Reading side-chain changes in a minibinder against adenine DNA glycosylase

The target is an adenine DNA glycosylase from Paenibacillaceae, possibly just one domain of it. The binder is a 65-residue miniprotein. All structures and binding outcomes here come from computation, and none is an experimental measurement.

Target sequence: MDVLSVKTAFFWDTLNVWFDKNHRDYPWRHTKDPYHILIAEFLLQQTHVRKVEEVYTSLLNHFPNVKELGEASESRLIDIISPIGLIYRAKRIKSTANQVYFDYNGKIPDRFKDLMVLSGVGDYIANAVLCYGYHQNTVPIDTNVIRLFIRYFDLSSDKPRPRTDKVLAEQIKNLYAFDFDYRTANWAVLDFAGLVCIMIKPKCPECPLQKHCSYYNKKTSDS

Starting binder: MTLRELAKDDGYNIYDKSGRPMTNQELADHLISFVTEKIAEGEPDEDNMAIYELAKQVQAGKAKQ

The target's site includes a polar stretch from Q45 to R50, a patch from G85 to R92, T143 and N144 beside arginines R147, R161 and R163, and a nonpolar loop carrying M199 and I200. Each design is compared with the current lead, initially the starting binder. Substitutions always refer to the binder.

What does G11N do in the loop after the first helix?

Prediction: It ranks higher and becomes the current lead. Glycine offers only a backbone hydrogen bond to target R89. Asparagine packs against target Q45 and hydrogen-bonds to it, while its backbone bonds to target Y88. An amide meeting another amide plausibly explains the gain.

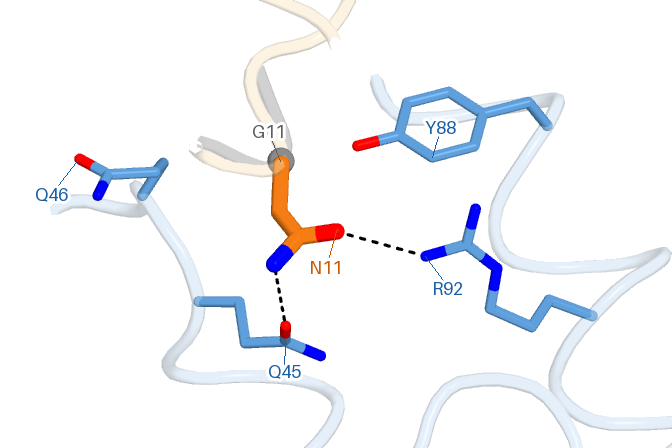
G11N near target Q45, Q46, Y88 and R92, with the old side chain gray, the new one orange and target residues blue. Here and below, any dashes link polar atoms that lie close in one sampled model; some don't hold up in repeat predictions, and the text doesn't count them.

How does Y15H, in the same loop, compare?

Prediction: It ranks far lower. The tyrosine rests against target Y88, whereas the histidine variant cannot be placed reliably. A smaller, more polar ring may give too little support in this version of the loop.

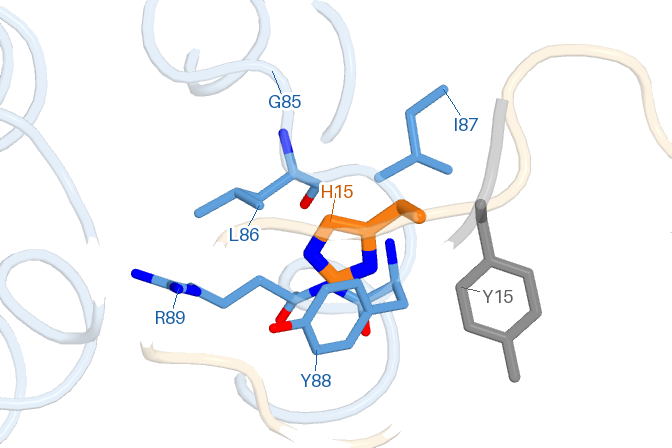
Y15H overlaid on the lead's pose, beside target G85 through R89.

What follows from E46Q in the third helix?

Prediction: The design ranks much lower. Glutamate forms a salt bridge with target R147 and packs against it, T143 and M199. Glutamine keeps only the M199 contact. Since the two side chains are similar in size, the negative charge appears to be what matters.

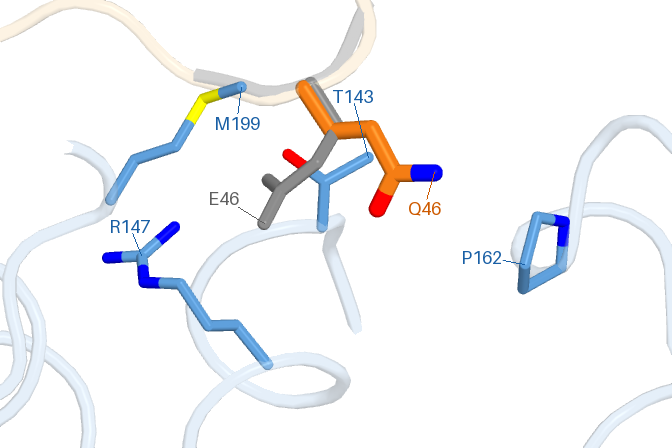
E46Q with target T143, R147, P162 and M199.

What about N48L, also in the third helix?

Prediction: This ranks far lower, with no dependable binding pose. Asparagine hydrogen-bonds to target Q46. Leucine's hydrocarbon side chain cannot, which probably leaves that polar partner unsatisfied.

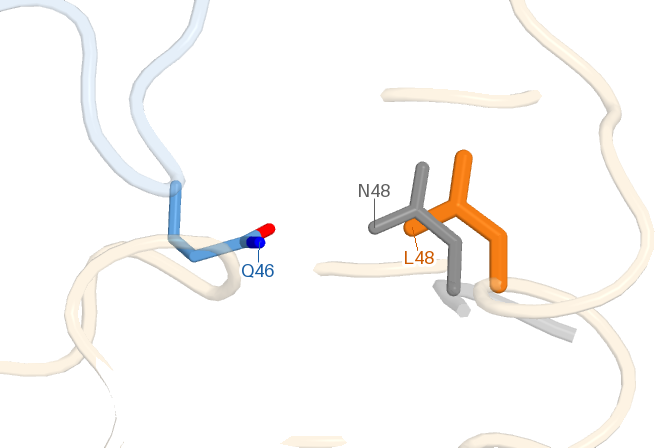
N48L superimposed on the lead's pose, near target Q46.

How do the loop substitutions N13D/Y15H/P44V fare together?

Prediction: They rank higher, and all three enter the current lead. Position 13 trades a hydrogen bond to the target G85 backbone and contact with Y88 for packing against L86. Binder H15 still meets target Y88, and valine settles against target I200, where proline only grazes M199 and I200. Hydrogen bonds from binder N11 to target Y88 and binder D45 to target T143 disappear.

The added nonpolar contact may help, but no substitution can be credited individually. Y15H ranks far lower alone, so its effect evidently depends on the accompanying changes.

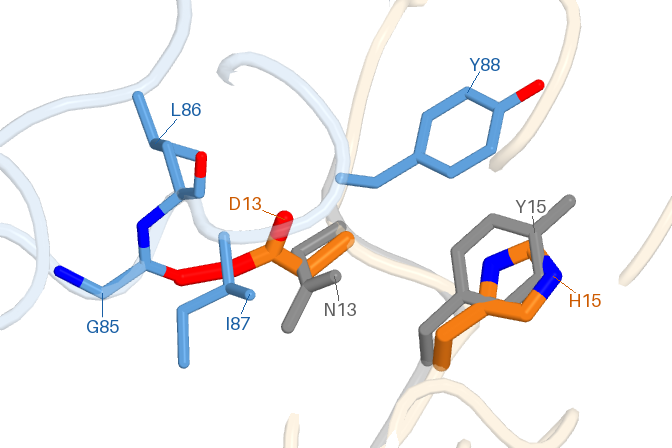
N13D and Y15H beside target G85, L86, I87 and Y88.

What happens with D10G/D45S/E46Q?

Prediction: The combination ranks far lower and has no trustworthy pose. Binder D10, in the first helix, normally pairs with target R161 and R163, and binder E46 with target R147, while loop residue D45 makes only glancing contacts. Removing three acids from this arginine-rich site is a likely cause, although E46Q is already costly alone.

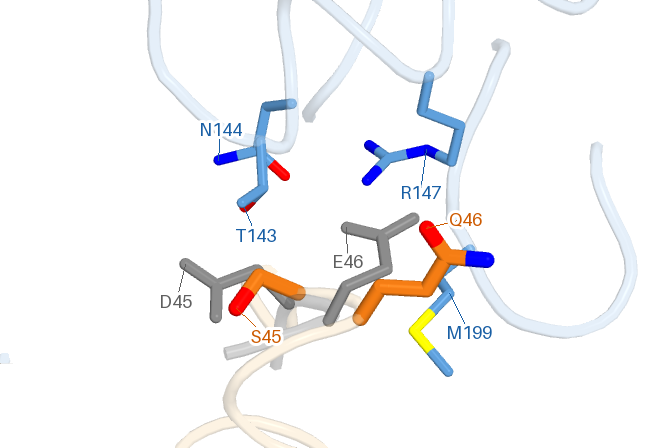
E46Q and D45S near target T143, N144, R147 and M199.

Where does E37G/E46P place?

Prediction: It ranks far below the current lead, and its position on the target is uncertain. The substitutions remove the side chain that lies against target H48 from the second helix and the acid that pairs with target R147. Glycine and proline can also destabilize helices, so both contacts and fold may suffer.

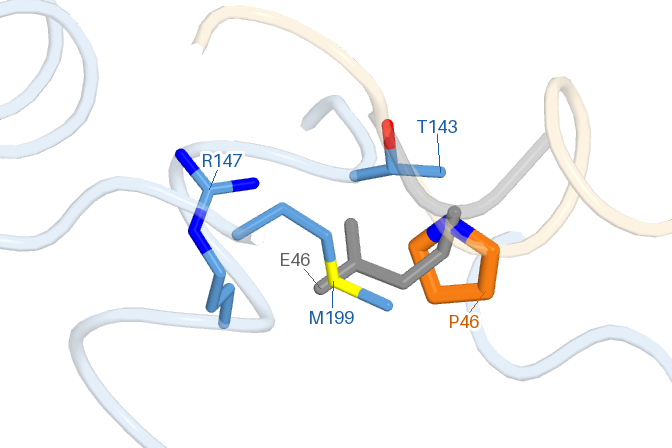
E46P beside target T143, R147 and M199.

What is the effect of E43N, in the loop before the third helix?

Prediction: It ranks lower. Glutamate only brushes target T47, H48 and V49, and asparagine makes no lasting contact. Binder K38 also loses its hydrogen bond to the target T47 backbone, suggesting an indirect effect on neighboring residues.

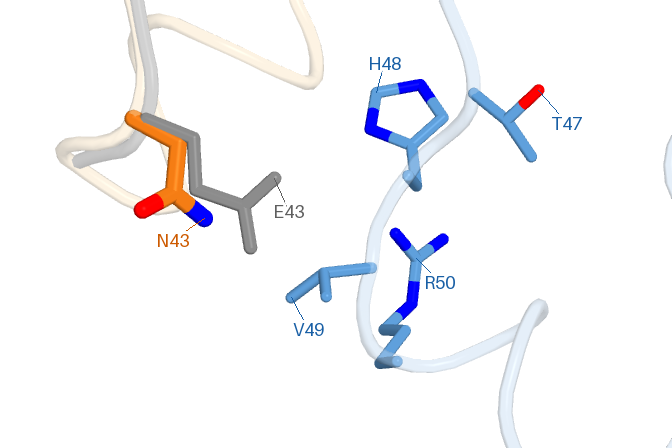
E43N near target T47, H48, V49 and R50.

How does Y12F/N48Q, a pair facing target Q46, compare?

Prediction: It ranks higher, and both substitutions join the current lead. Phenylalanine gives up tyrosine's hydrogen bond to target Q46 but keeps the ring contact. Glutamine preserves asparagine's hydrogen bond to the same residue with a longer side chain. One ring and one amide may fit well here, but the contacts do not reveal which change brings the gain.

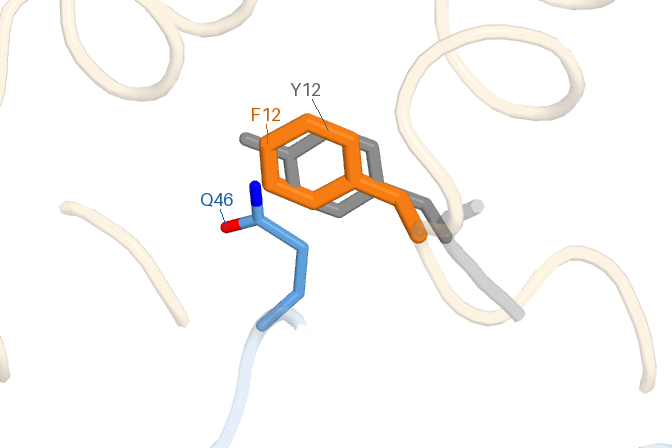
Y12F beside target Q46.

What does D29A do in the second helix?

Prediction: It ranks about level, and the current lead stays. Neither side chain has a persistent contact with the target. A salt bridge appears between binder D9 and target R161, without a clear benefit.

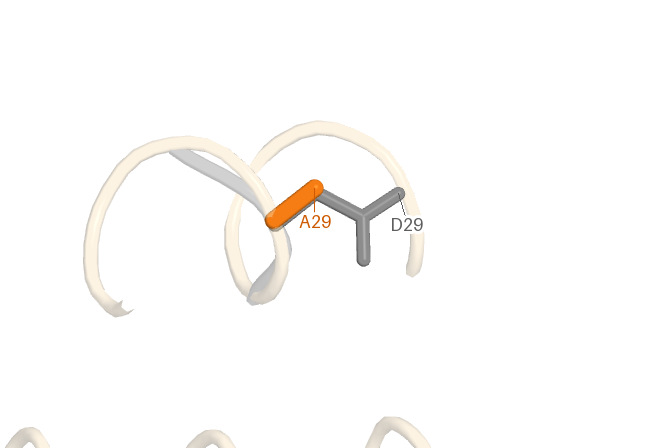
D29A, with no target residue near enough to be drawn.

What results from N11Y/F12Y/E41R?

Prediction: The design ranks much lower. Tyrosine at 11 touches target Q45 and R92 but lacks the hydrogen bonds asparagine makes to both in the current lead. In the second helix, arginine replaces the acid paired with target R50, bringing two positive charges together. Binder K38 also loses its bond to target T47. These costs probably outweigh the bond from binder Y12 to target Q46 and a new salt bridge from binder D47 to target R161.

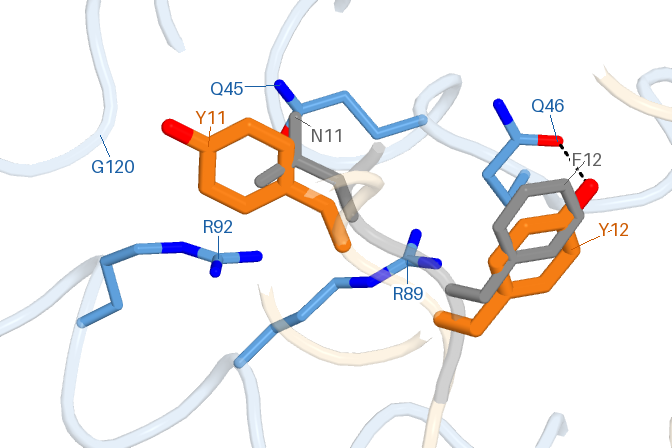
N11Y and F12Y with target Q45, Q46, R89 and R92.

How does L6P/F12Q/D45N fare?

Prediction: It ranks far lower, and no convincing pose emerges. Binder L6 and D45 have only slight target contacts, while F12 lies against target Q46. Proline may disrupt the first helix, and losing the ring or the acid could also contribute.

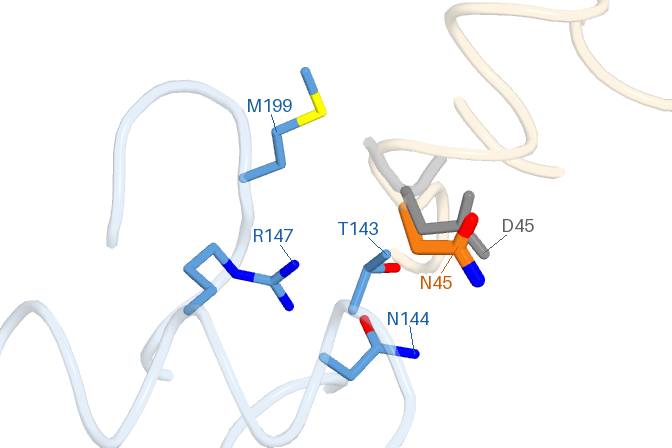
D45N near target T143, N144, R147 and M199.

What about F12Y/D13N/D47E?

Prediction: This ranks far below the current lead. In the third helix, the longer glutamate reaches target R161 as well as R163. However, position 13 exchanges its packing against target L86 for a faint contact with Y88, and binder N11 stops packing against target Q45. Tyrosine at 12 retains the ring contact without adding a hydrogen bond. A loosened loop may cost more than the extra salt bridge returns.

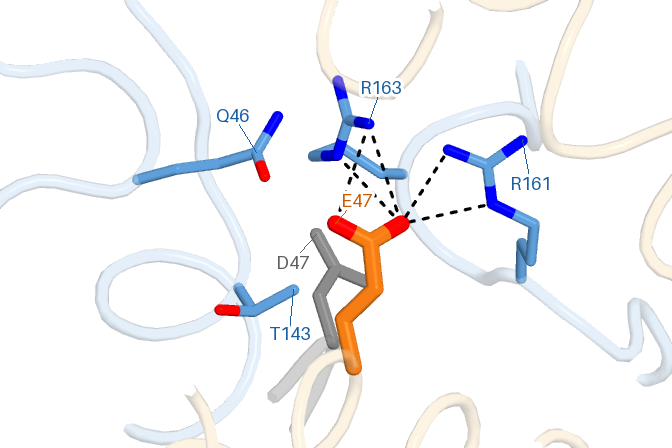
D47E with target Q46, T143, R161 and R163.

What does E46T change?

Prediction: It ranks much lower. Threonine still touches target T143 but loses glutamate's hydrogen bond to it, the salt bridge with R147 and the packing against R147 and M199. Binder V44 picks up target M199 without making up the difference. As with E46Q, the missing charge is a likely reason, now compounded by shorter reach.

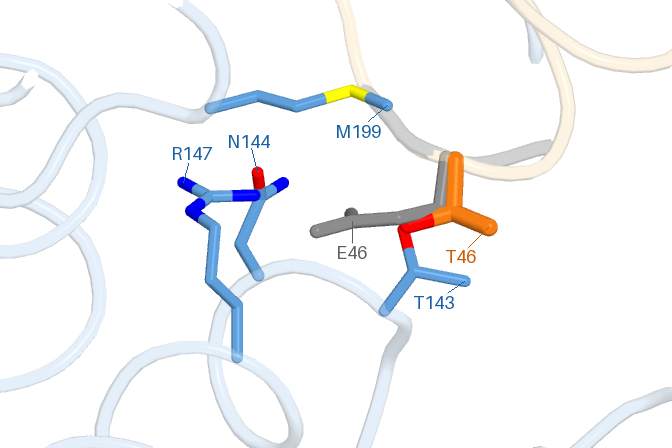
E46T beside target T143, N144, R147 and M199.

What happens when F12Y/H15Y/V44P restores three starting residues?

Prediction: The design ranks far lower. The rings still meet target Q46 and Y88, but proline gives up most of the contact with target I200. Binder K38 and E41 lose hydrogen bonds to target T47 and H48, and binder E46 stops packing against target T143. New polar contacts from binder Y12, D45 and D47 do not compensate. The restored residues seem to suit this background poorly, though their separate effects are unresolved.

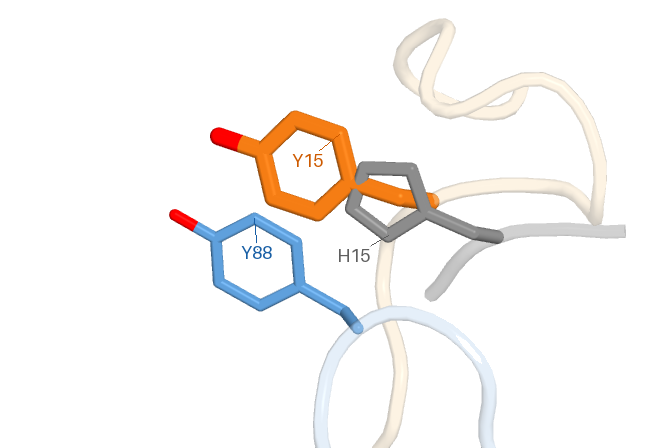
H15Y beside target Y88.

How does L6F/D45E compare?

Prediction: It ranks lower. Either residue at 6 merely grazes target R161. Glutamate at 45 gains hydrogen bonds to target T143 and N144 but approaches the similarly charged target D142. Binder E37 loses its bond to target H48, and binder E46 its packing against target T143. Repulsion and displaced neighbors may outweigh the new bonds.

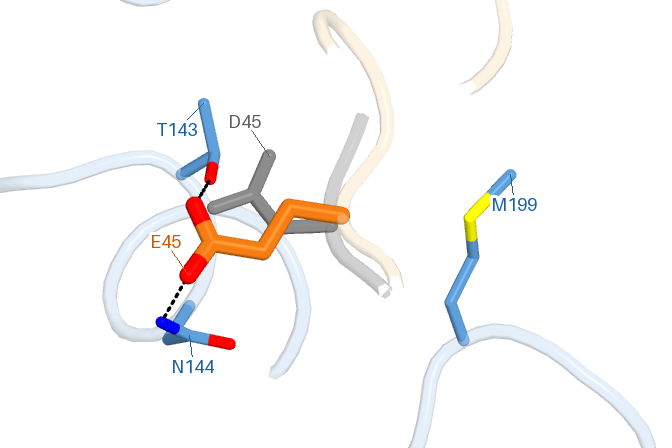
D45E near target T143, N144 and M199.

The best design overall carries G11N/Y12F/N13D/Y15H/P44V/N48Q. It ranks far higher than the start in predicted binding, and its interface is modelled with confidence.

Final binder: MTLRELAKDDNFDIHDKSGRPMTNQELADHLISFVTEKIAEGEVDEDQMAIYELAKQVQAGKAKQ

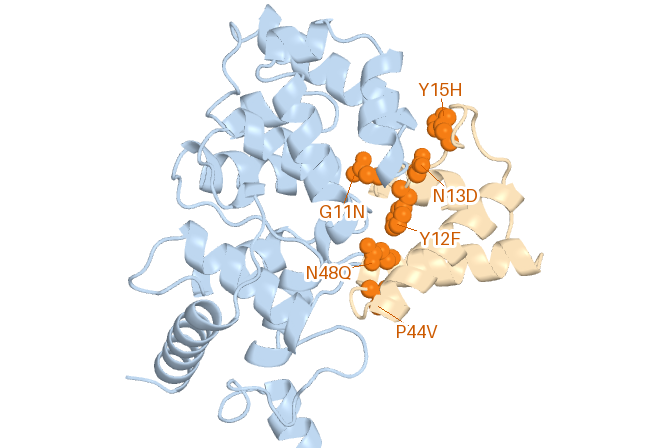
The whole final complex, with the target pale blue, the binder pale orange and side chains that differ from the start as orange spheres.

The predictions favor acids facing the target's arginines. The clearest case is binder E46, opposite target R147. Binder D10 and D47 meet target R163, with D10 also reaching R161, and binder E41 meets target R50, though none of these three is changed alone. Amides suit binder position 11, by target Q45 and R92, and position 48, by target Q46.

Around these polar contacts, the favored design packs binder F12 against target Q46, and binder D13, H15 and K17 against target L86, Y88 and I87. Binder F34, E37 and K38 surround target H48, while binder V44 and M49 cover target I200 and M199. H15 is favored only together with other loop changes.

The predictions argue against neutral residues at binder position 46, leucine at 48 and asparagine at 43. Less directly, they discourage helix-breaking residues and like charges near target R50 or D142. An extra hydrogen bond or salt bridge is not enough when the surrounding contacts give way.